A phenylalanine sits on a β-strand of Galectin-3-binding protein B from Acropora, offering its aromatic ring at a site formed by strands and loops.

Target sequence: MSLFIVTVRLAGINDTNVNYTGRVEVLHKGKWGKICRDGWDMNDVKVVCTQLGFKSALAEFVGIDIKDENVSIVISKVDCRGTESAWESCSRTDGHDNCVDDTGAQAMCEPSKLAIEIS

Starting minibinder, 72 residues: LLSKVEIARQLVKKAKSGSSGEELRKFVEENVPPSIREKAFEYLEKVLEARRKSRNAMNIAIIHFVAFLLDN

This is the structural model for those sequences.
Amino acid sequence: MSLFIVTVRLAGINDTNVNYTGRVEVLHKGKWGKICRDGWDMNDVKVVCTQLGFKSALAEFVGIDIKDENVSIVISKVDCRGTESAWESCSRTDGHDNCVDDTGAQAMCEPSKLAIEIS
Amino acid sequence: LLSKVEIARQLVKKAKSGSSGEELRKFVEENVPPSIREKAFEYLEKVLEARRKSRNAMNIAIIHFVAFLLDN
């Protein structure tokens, strides 16, 4: 696990320009992909948001259509405690693992004062 | 007294769990500062209208409402 590689990002949602909300994408085995939304909860959002430099989690979302059909599910059953420094430290299953829905896990993060001013 | 972030967090939780329009309006009346409350009701009505259409429409309306709350 490399500490110098960005491994998580938020893909923007149509009709919004906020940088603190989006579909969660992770770099897994050299490929950017989605996280299966089954079991996705606020503890998972908290880890992702703080890893991205936001203050904390504000909400989890699922089911918002994002038109990028070239992005696959690369991880499933992410189950963070909420205290991990990175999603890579959370339990998870590689691959699709019978994911019900291809829209992927989505997050809304609590913006920090610094993150707002930079964006 | 709730911070604007906590107001936004609770509003999103209530809207997504299917809270009634009257419960949501009461939450806005009780927690949103008077100076922005009329506008907050306008955003809430857009969320409620969108919720009747689809979950995707509701979530987009919620994102706009949260942006309003955090900017004011």
């Amino acid at each position: 696990m490399s500490l110098f590689i960005v491994t998580v990002r938020l893909a923007g949602i149509n009709d919004t320009n906020v940088n603190y909300t989006g579909r969660v994408e992770v770099l897994h085995k050299g490929k950017w992909g989605k996280i299966c939304r089954d079991g996705w909860d606020m503890n998972d959002v908290k880890v992702v948001c703080t890893q991205l430099g936001f203050k904390s989690a504000l909400a989890e979302f699922v089911g918002i259509d994002i038109k990028d059909e070239n992005v696959s599910i690369v991880i499933s059953k992410v189950d963070c405690r909420g205290t991990e420094s990175a999603w890579e430290s959370c339990s998870r299953t590689d691959g699709h693992d019978n994911c019900v829905d291809d829209t992927g896990a989505q997050a809304m993060c609590e913006p920090s004062k610094l993150a707002i001013e930079i964006s | 007294l709730l911070s604007k972030v906590e107001i936004a967090r609770q509003l999103v939780k209530k809207a997504k769990s299917g809270s009634s329009g009257e419960e949501l309006r009461k939450f806005v009346e009780e927690n949103v500062p008077p100076s922005i409350r009329e506008k907050a009701f306008e955003y809430l009505e857009k969320v409620l209208e969108a919720r009747r259409k689809s979950r995707n429409a509701m979530n987009i309306a919620i994102i706009h409402f949260v942006a309003f709350l955090l900017d004011n």

That ring, the target's Phe61, meets Val12 and Lys16 from the binder's helix 1 and Asn59, Ile62 and Ile63 from helix 4. All structures here are predicted, and effects on binding are computed from them, not measured. Each variant changes the binder and is compared with the current lead, initially the starting design.

## Variant 1: Ser17 and Asn59

The changes are serine 17 to glycine, off the interface, and asparagine 59 to tyrosine. Asn59 rests against the target's Phe61 and Ile64 and hydrogen-bonds to its Val62 backbone. The prediction is essentially level, so the lead stays. Tyr59 keeps the packing but loses the hydrogen bond, perhaps offset by new polar contacts from the binder's Lys16 and Asn56.

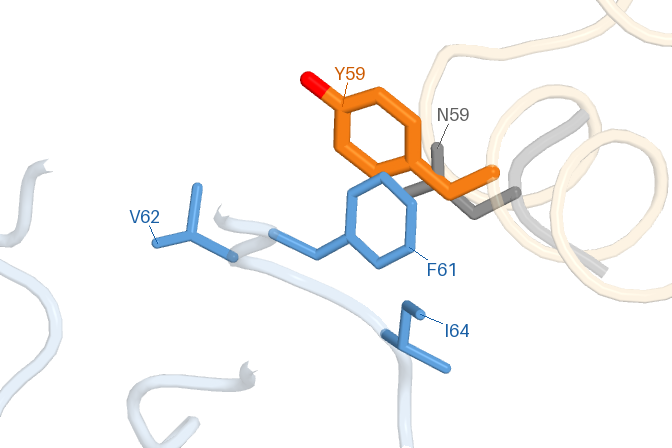
Asparagine 59 to tyrosine, with the old side chain gray, the new one orange, and target Phe61, Val62 and Ile64 blue. Throughout, dashed lines are the polar contacts of just the one model drawn; the text goes by what most predictions agree on, which may be fewer bonds.

## Variant 2: Arg9 and Asn56

Arginine 9 to valine accompanies asparagine 56 to arginine. Arg9 touches the target's Leu58, hydrogen-bonds to its Ala57 backbone and forms a salt bridge with Glu110. Asn56 touches the target's Ile64 and bonds to its Asp65 backbone. The variant scores far below the lead, with no reliable placement on the target. Valine cannot supply arginine's polar contacts, though either change could be responsible.

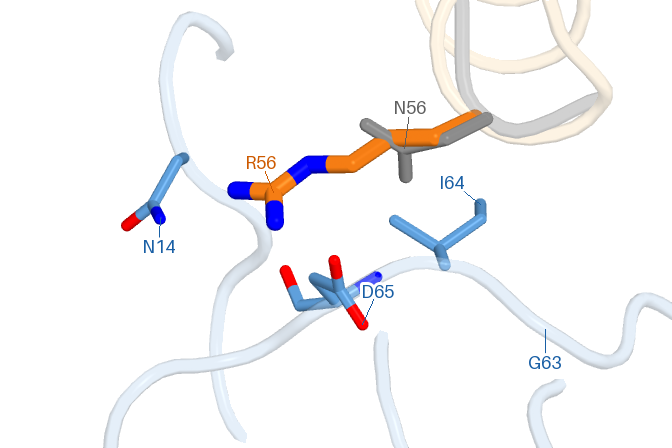
Asparagine 56 to arginine, overlaid on the lead's pose near target Ile64 and Asp65.

## Variant 3: Arg9 and Asn56

The same contacts are altered by changing arginine 9 to proline and asparagine 56 to glutamate. This pair comes out far behind in the prediction, and the complex is uncertain. Proline may disrupt helix 1, while glutamate may be repelled by the target's Asp65.

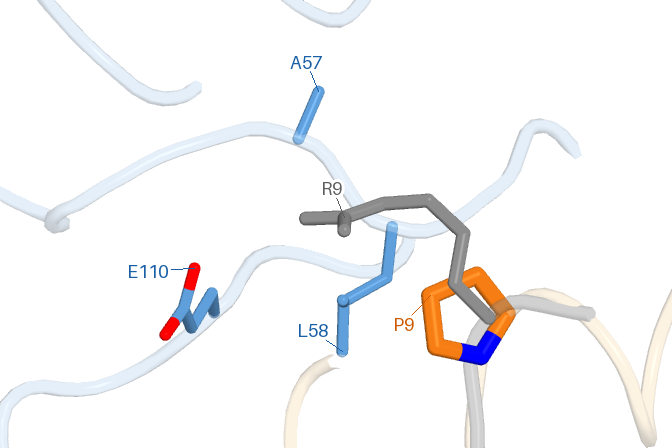
Arginine 9 to proline, beside target Ala57, Leu58 and Glu110.

## Variant 4: Lys14 and Arg52

Lysine 14 to methionine in helix 1 and arginine 52 to lysine in helix 3 replace residues without steady target contacts. The modelled interaction is about unchanged, and neither change is kept. Both new residues stay off the interface, although the binder's His64 loses its bond to the target's Asp15 backbone.

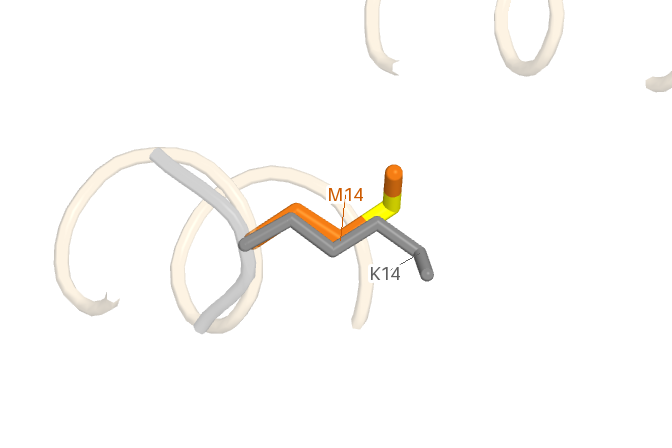
Lysine 14 to methionine, with no target residue close enough to show.

## Variant 5: Val12 and Asn56

Valine 12 to tryptophan enlarges a residue lying against the target's Ala59 and Phe61, and asparagine 56 to phenylalanine replaces the Asp65 backbone's partner. The modelled interaction gets much weaker, with no dependable binding position. One or both rings may be too bulky.

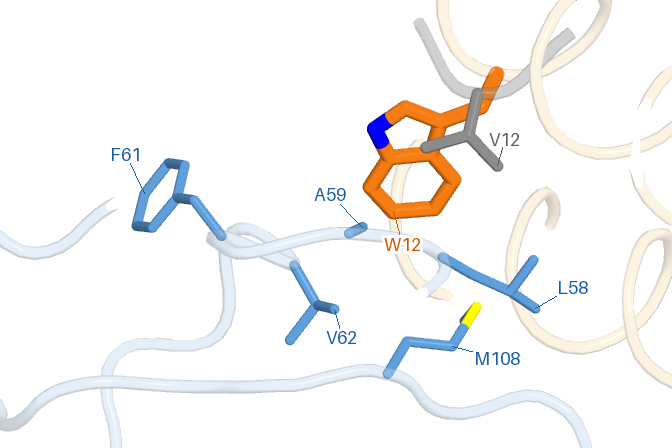
Valine 12 to tryptophan, near target Leu58, Ala59 and Phe61.

## Variant 6: Lys16 and Asn56

Lysine 16 to arginine joins asparagine 56 to leucine. Lys16 lies against the target's Phe61 and hydrogen-bonds to its Glu60 backbone. The result scores far below the lead and yields no trustworthy complex. Since charge is preserved, altered shape or lost hydrogen bonding is the likelier cause.

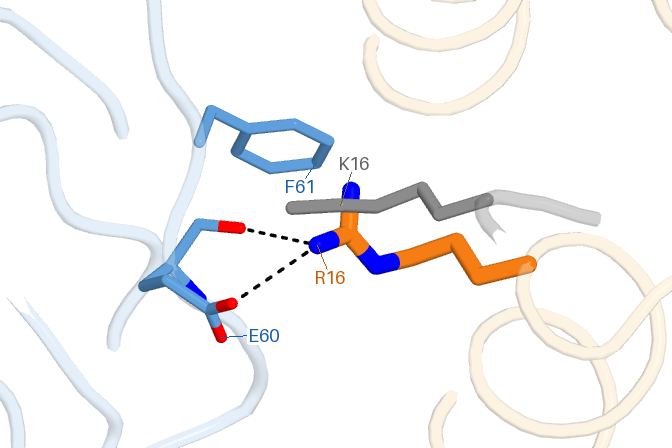
Lysine 16 to arginine, beside target Glu60 and Phe61.

## Variant 7: Arg9 and Asn56

Arginine 9 to phenylalanine and asparagine 56 to lysine replace the partners of the target's Glu110 and Asp65. The prediction puts this variant far behind, its placement unresolved. Every larger residue tried at 56 has accompanied a steep drop, suggesting limited room, but always alongside another interface change.

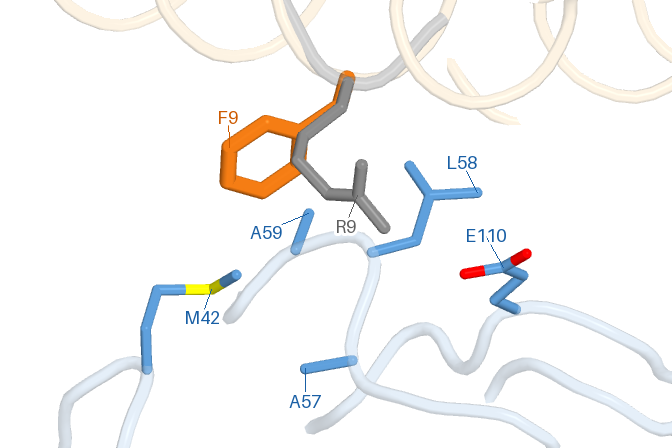
Arginine 9 to phenylalanine, overlaid on the lead's pose near target Ala57, Leu58 and Glu110.

## Variant 8: Lys16 and Arg55

Lysine 16 to tyrosine alters the contact with the target's Glu60 and Phe61, while arginine 55 to tryptophan removes a positive charge near its Arg37. The modelled interaction gets far weaker, and no clear arrangement emerges. Any relief from repulsion is probably outweighed by aromatic bulk or the loss of lysine's amino group.

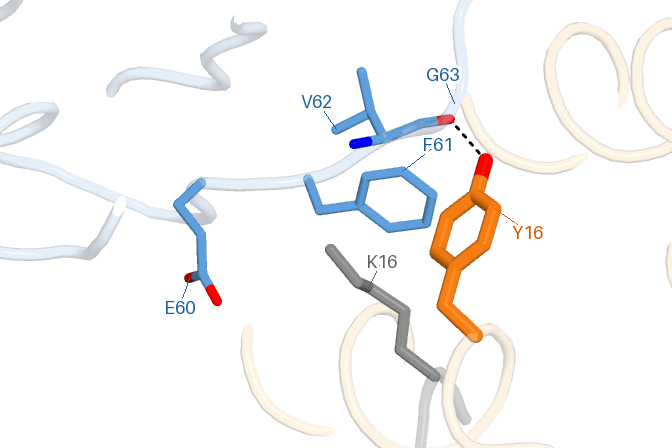
Lysine 16 to tyrosine, near target Glu60, Phe61 and Val62.

## Variant 9: Ile60 and His64

In helix 4, isoleucine 60 to leucine accompanies histidine 64 to isoleucine. Ile60 grazes the target's Asn14 and Asp15; His64 touches Thr16 in that loop and bonds to the Asp15 backbone. The variant scores below the lead. Ile64 on the binder finds no steady partner, and neighboring Ile63 loses the target's Thr16, suggesting that histidine suits this polar loop better.

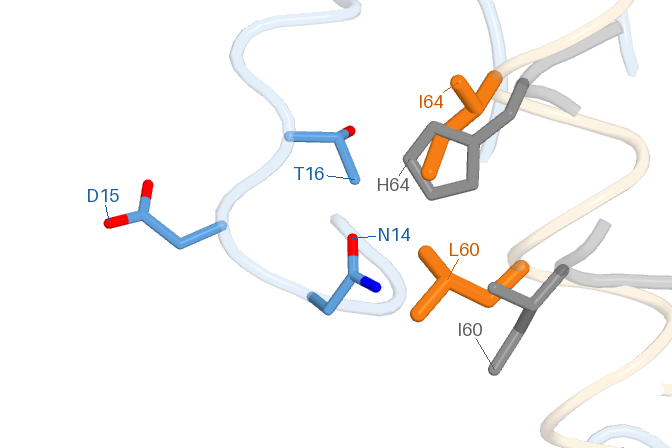
Isoleucine 60 to leucine and histidine 64 to isoleucine, beside target Asn14, Asp15 and Thr16.

## Variant 10: Val5 and Ile63

The changes are valine 5 to methionine and isoleucine 63 to leucine. Val5 touches the target's Glu110, while Ile63 sits among its Thr16, Thr21, Phe61 and Met108. The pair falls far behind in the prediction and cannot be placed reliably. Leucine matches isoleucine in size, so branching may matter, though Met5 could also contribute.

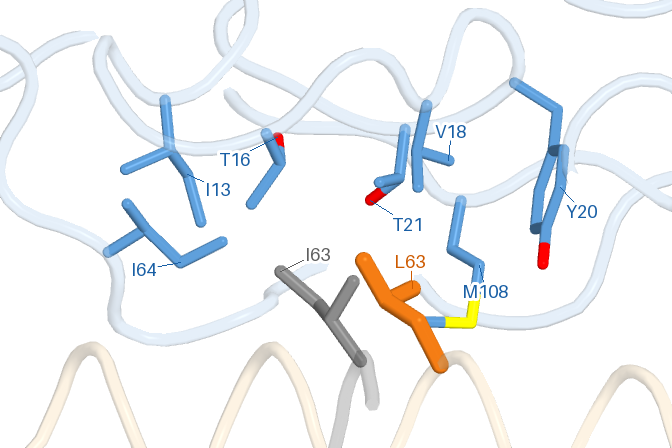
Isoleucine 63 to leucine, among target Thr16, Thr21 and Met108.

## Variant 11: Val12 and Asn56

Valine 12 to isoleucine adds a carbon beside the target's Ala59 and Phe61, and asparagine 56 to alanine shortens the residue at its Ile64 and Asp65. The modelled interaction gets stronger, making this the current lead. Ile12 meets the target's Leu58 and Ala59, Ala56 only brushes its Gly63 and Ile64, and Lys16 gains a salt bridge to its Glu60. Asn56's hydrogen bond appears dispensable; modest growth at 12, less bulk at 56, or both may improve the fit.

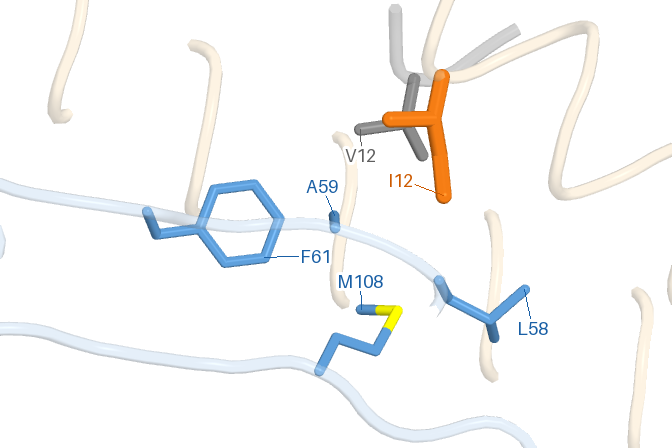
Valine 12 to isoleucine, near target Leu58, Ala59 and Phe61.

## Variant 12: Arg9 and Ile63

Arginine 9 to phenylalanine replaces the partner of the target's Glu110, and isoleucine 63 to valine trims the residue on its Thr21, Phe61 and Met108. This scores far below the new lead, without a credible docked structure. Lost charge pairing and reduced packing are both plausible causes.

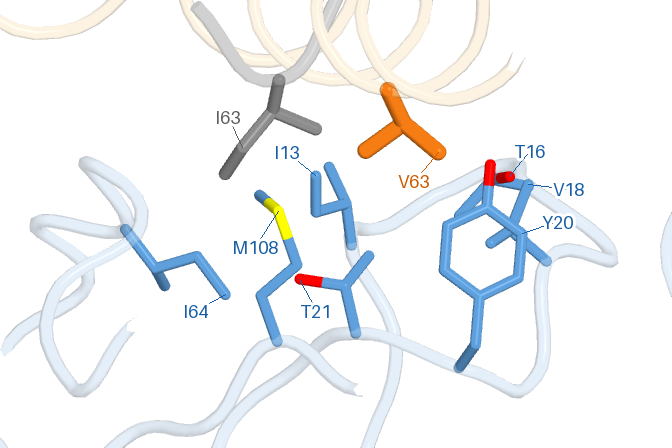
Isoleucine 63 to valine, among target Thr16, Thr21 and Met108.

## Variant 13: Lys13 and Val66

Lysine 13 to glutamine, off the interface, comes with valine 66 to alanine, against the target's Met108. The variant comes out ahead in the prediction, and both changes are kept. Ala66 still reaches Met108, although the binder's Ile63 no longer does. Lys16 and His64 regain contact with the target's Phe61 and Thr16, respectively. A smaller residue at 66 may let the helices settle differently, but Gln13's share is unknown.

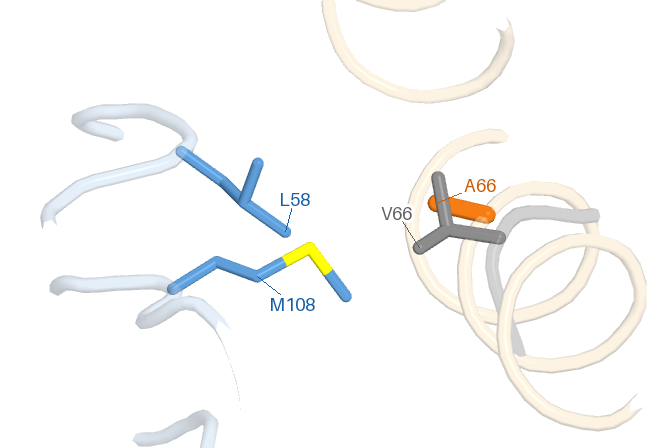
Valine 66 to alanine, beside target Leu58 and Met108.

## Variant 14: Leu69 and Asp71

Near the end of helix 4, leucine 69 to valine joins aspartate 71 to glutamate. Leu69 has no steady target contact, and Asp71 just skims the target's Tyr20. This variant scores above the current lead and replaces it. Val69 stays off the interface, while Glu71 lies against the target's Val18 and Tyr20 and hydrogen-bonds to the tyrosine. Its extra methylene probably supplies the reach.

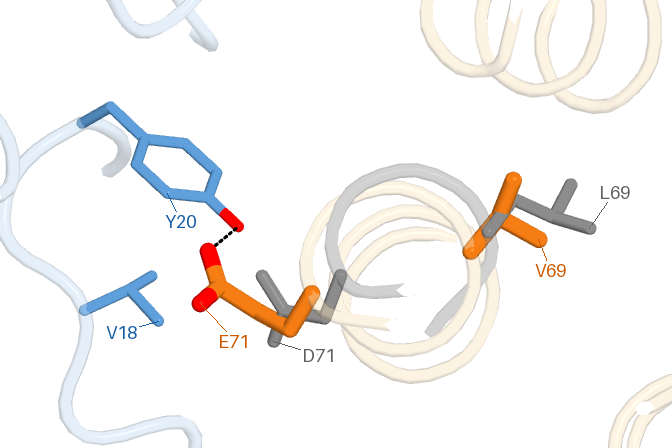
Aspartate 71 to glutamate and leucine 69 to valine, with target Val18 and Tyr20.

## Variant 15: Ile63 and Glu71

Isoleucine 63 to leucine, at the target's Thr21 and Phe61, is paired with glutamate 71 to aspartate, at its Val18 and Tyr20. The modelled interaction gets much weaker. Leu63 trades Phe61 for the target's Ile64, Asp71 scarcely reaches its partners, and the binder's Arg9 and Lys16 lose their salt bridges. These small changes seem to shift the whole interface.

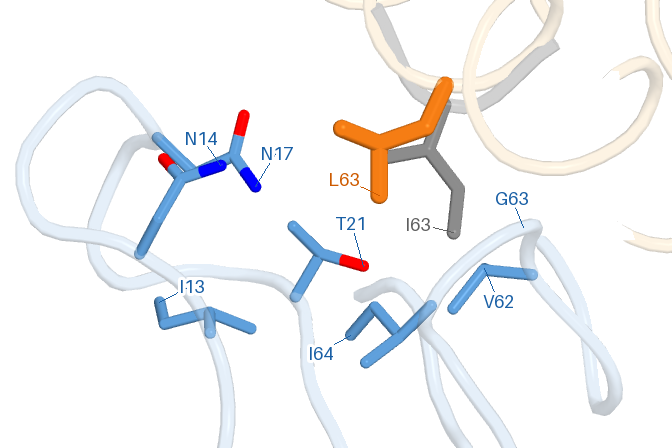
Isoleucine 63 to leucine, near target Thr21 and Ile64.

## Variant 16: His64 and Ala66

Histidine 64 to asparagine alters the contact with the target's Asn14 and Thr16, and alanine 66 to leucine enlarges the residue on its Met108. The pair comes out far behind in the prediction. Asn64 hydrogen-bonds to the target's Asp15 and Leu66 retains Met108, but Leu70 loses the target's Pro111. Bulk at 66 may prop the helix away.

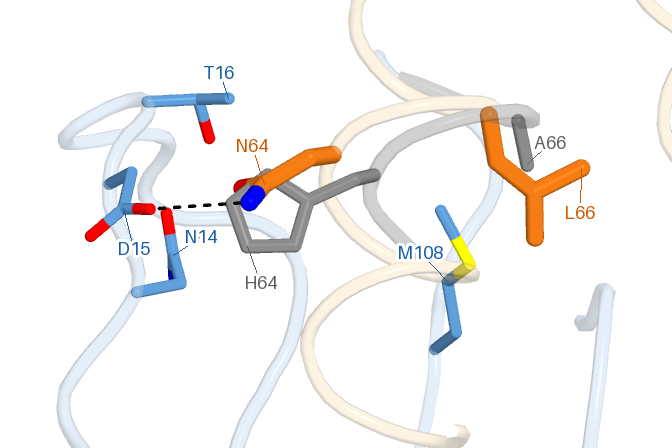
Histidine 64 to asparagine and alanine 66 to leucine, with target Asn14, Asp15, Thr16 and Met108.

## Variant 17: Ile60 and Ala67

Isoleucine 60 to valine accompanies alanine 67 to lysine. Ile60 now touches the target's Asn14 and Ile64, while Ala67 grazes its Tyr20 and Met108. The variant scores below the lead. Val60 loses Asn14, and Lys67 takes over the target's Val18 from Glu71, so shorter reach or competition between side chains may be responsible.

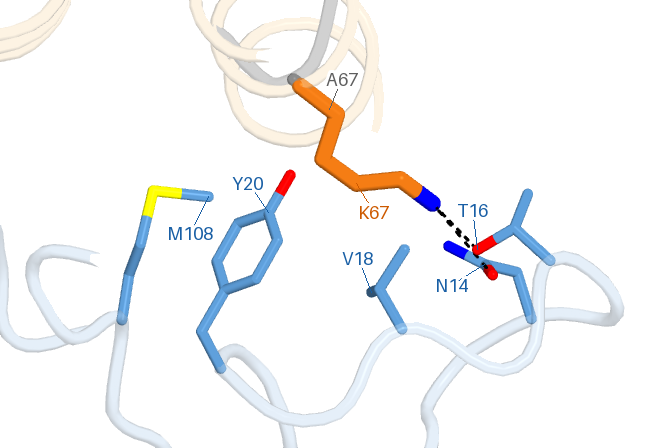
Alanine 67 to lysine, near target Val18, Tyr20 and Met108.

## Variant 18: Arg9 and Asn59

Arginine 9 to leucine and asparagine 59 to phenylalanine replace residues bonded to the target's backbone at Ala57 and Val62. The modelled interaction gets far weaker. Leu9 keeps only the target's Leu58. Phe59 hardly meets the target's Phe61, and the binder's Ile62 and Ile63 lose that ring. Since tyrosine was tolerated at 59 in an earlier background, losing Arg9 may matter more.

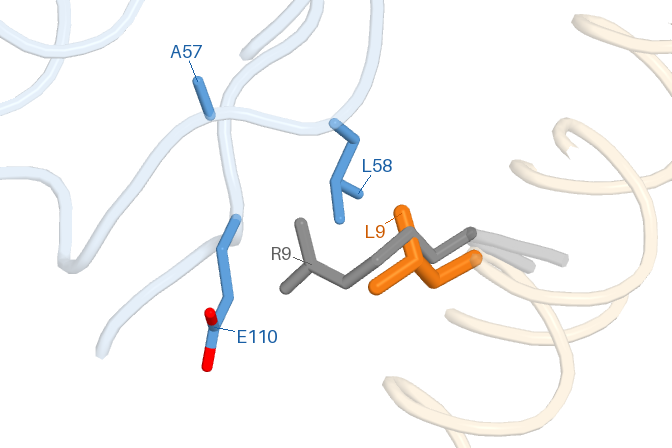
Arginine 9 to leucine, beside target Ala57, Leu58 and Glu110.

## Variant 19: Ala67 and Leu70

Alanine 67 to serine alters a marginal contact, and leucine 70 to aspartate replaces the residue against the target's Tyr20 and Pro111. The variant lands far behind in the prediction, with no secure placement. A carboxylate probably suits those ring surfaces poorly.

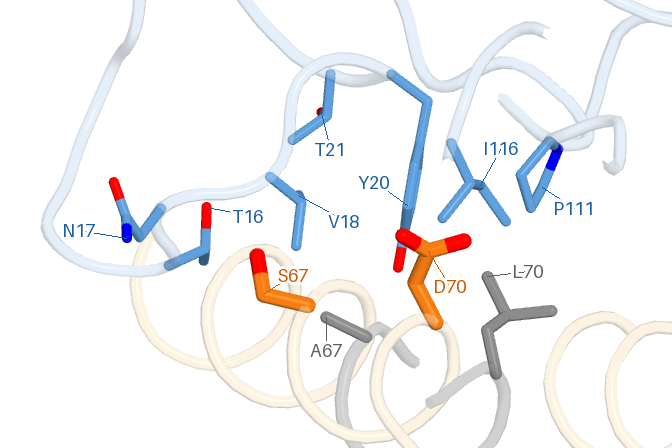
Leucine 70 to aspartate and alanine 67 to serine, overlaid on the lead's pose near target Tyr20 and Pro111.

## What the target wants

Variant 14 is the best overall, scoring far above the start with a confidently predicted interface. It carries Ile12, Gln13, Ala56, Ala66, Val69 and Glu71.

Final sequence: LLSKVEIARQLIQKAKSGSSGEELRKFVEENVPPSIREKAFEYLEKVLEARRKSRAAMNIAIIHFAAFVLEN

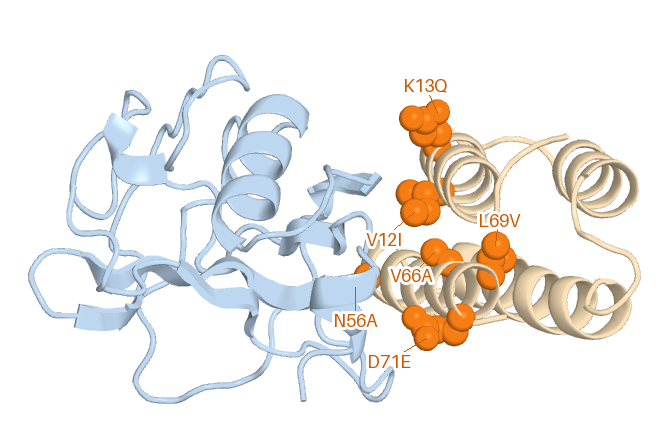
The final complex, with the target pale blue, the binder pale orange and side chains that differ from the start as orange spheres.

The predictions favor surrounding the target's Phe61 with isoleucines at binder positions 12, 62 and 63, together with Lys16 and Asn59, which also hydrogen-bond to the target's backbone. Arg9 and Lys16 supply positive charges for the target's Glu110 and Glu60. Along helix 4, the models favor Ile60 and His64 at the target's Asn14 loop, nonpolar Leu70 against its Tyr20 and Pro111, and a glutamate at 71 long enough to bond to Tyr20.

The predictions also favor alanine at 56 and 66, and argue against bulk there, large rings at 12 or 16, replacing Arg9, reshaping Ile63 or putting an acid at 70. Because the changes came in pairs, each single-position preference remains an inference.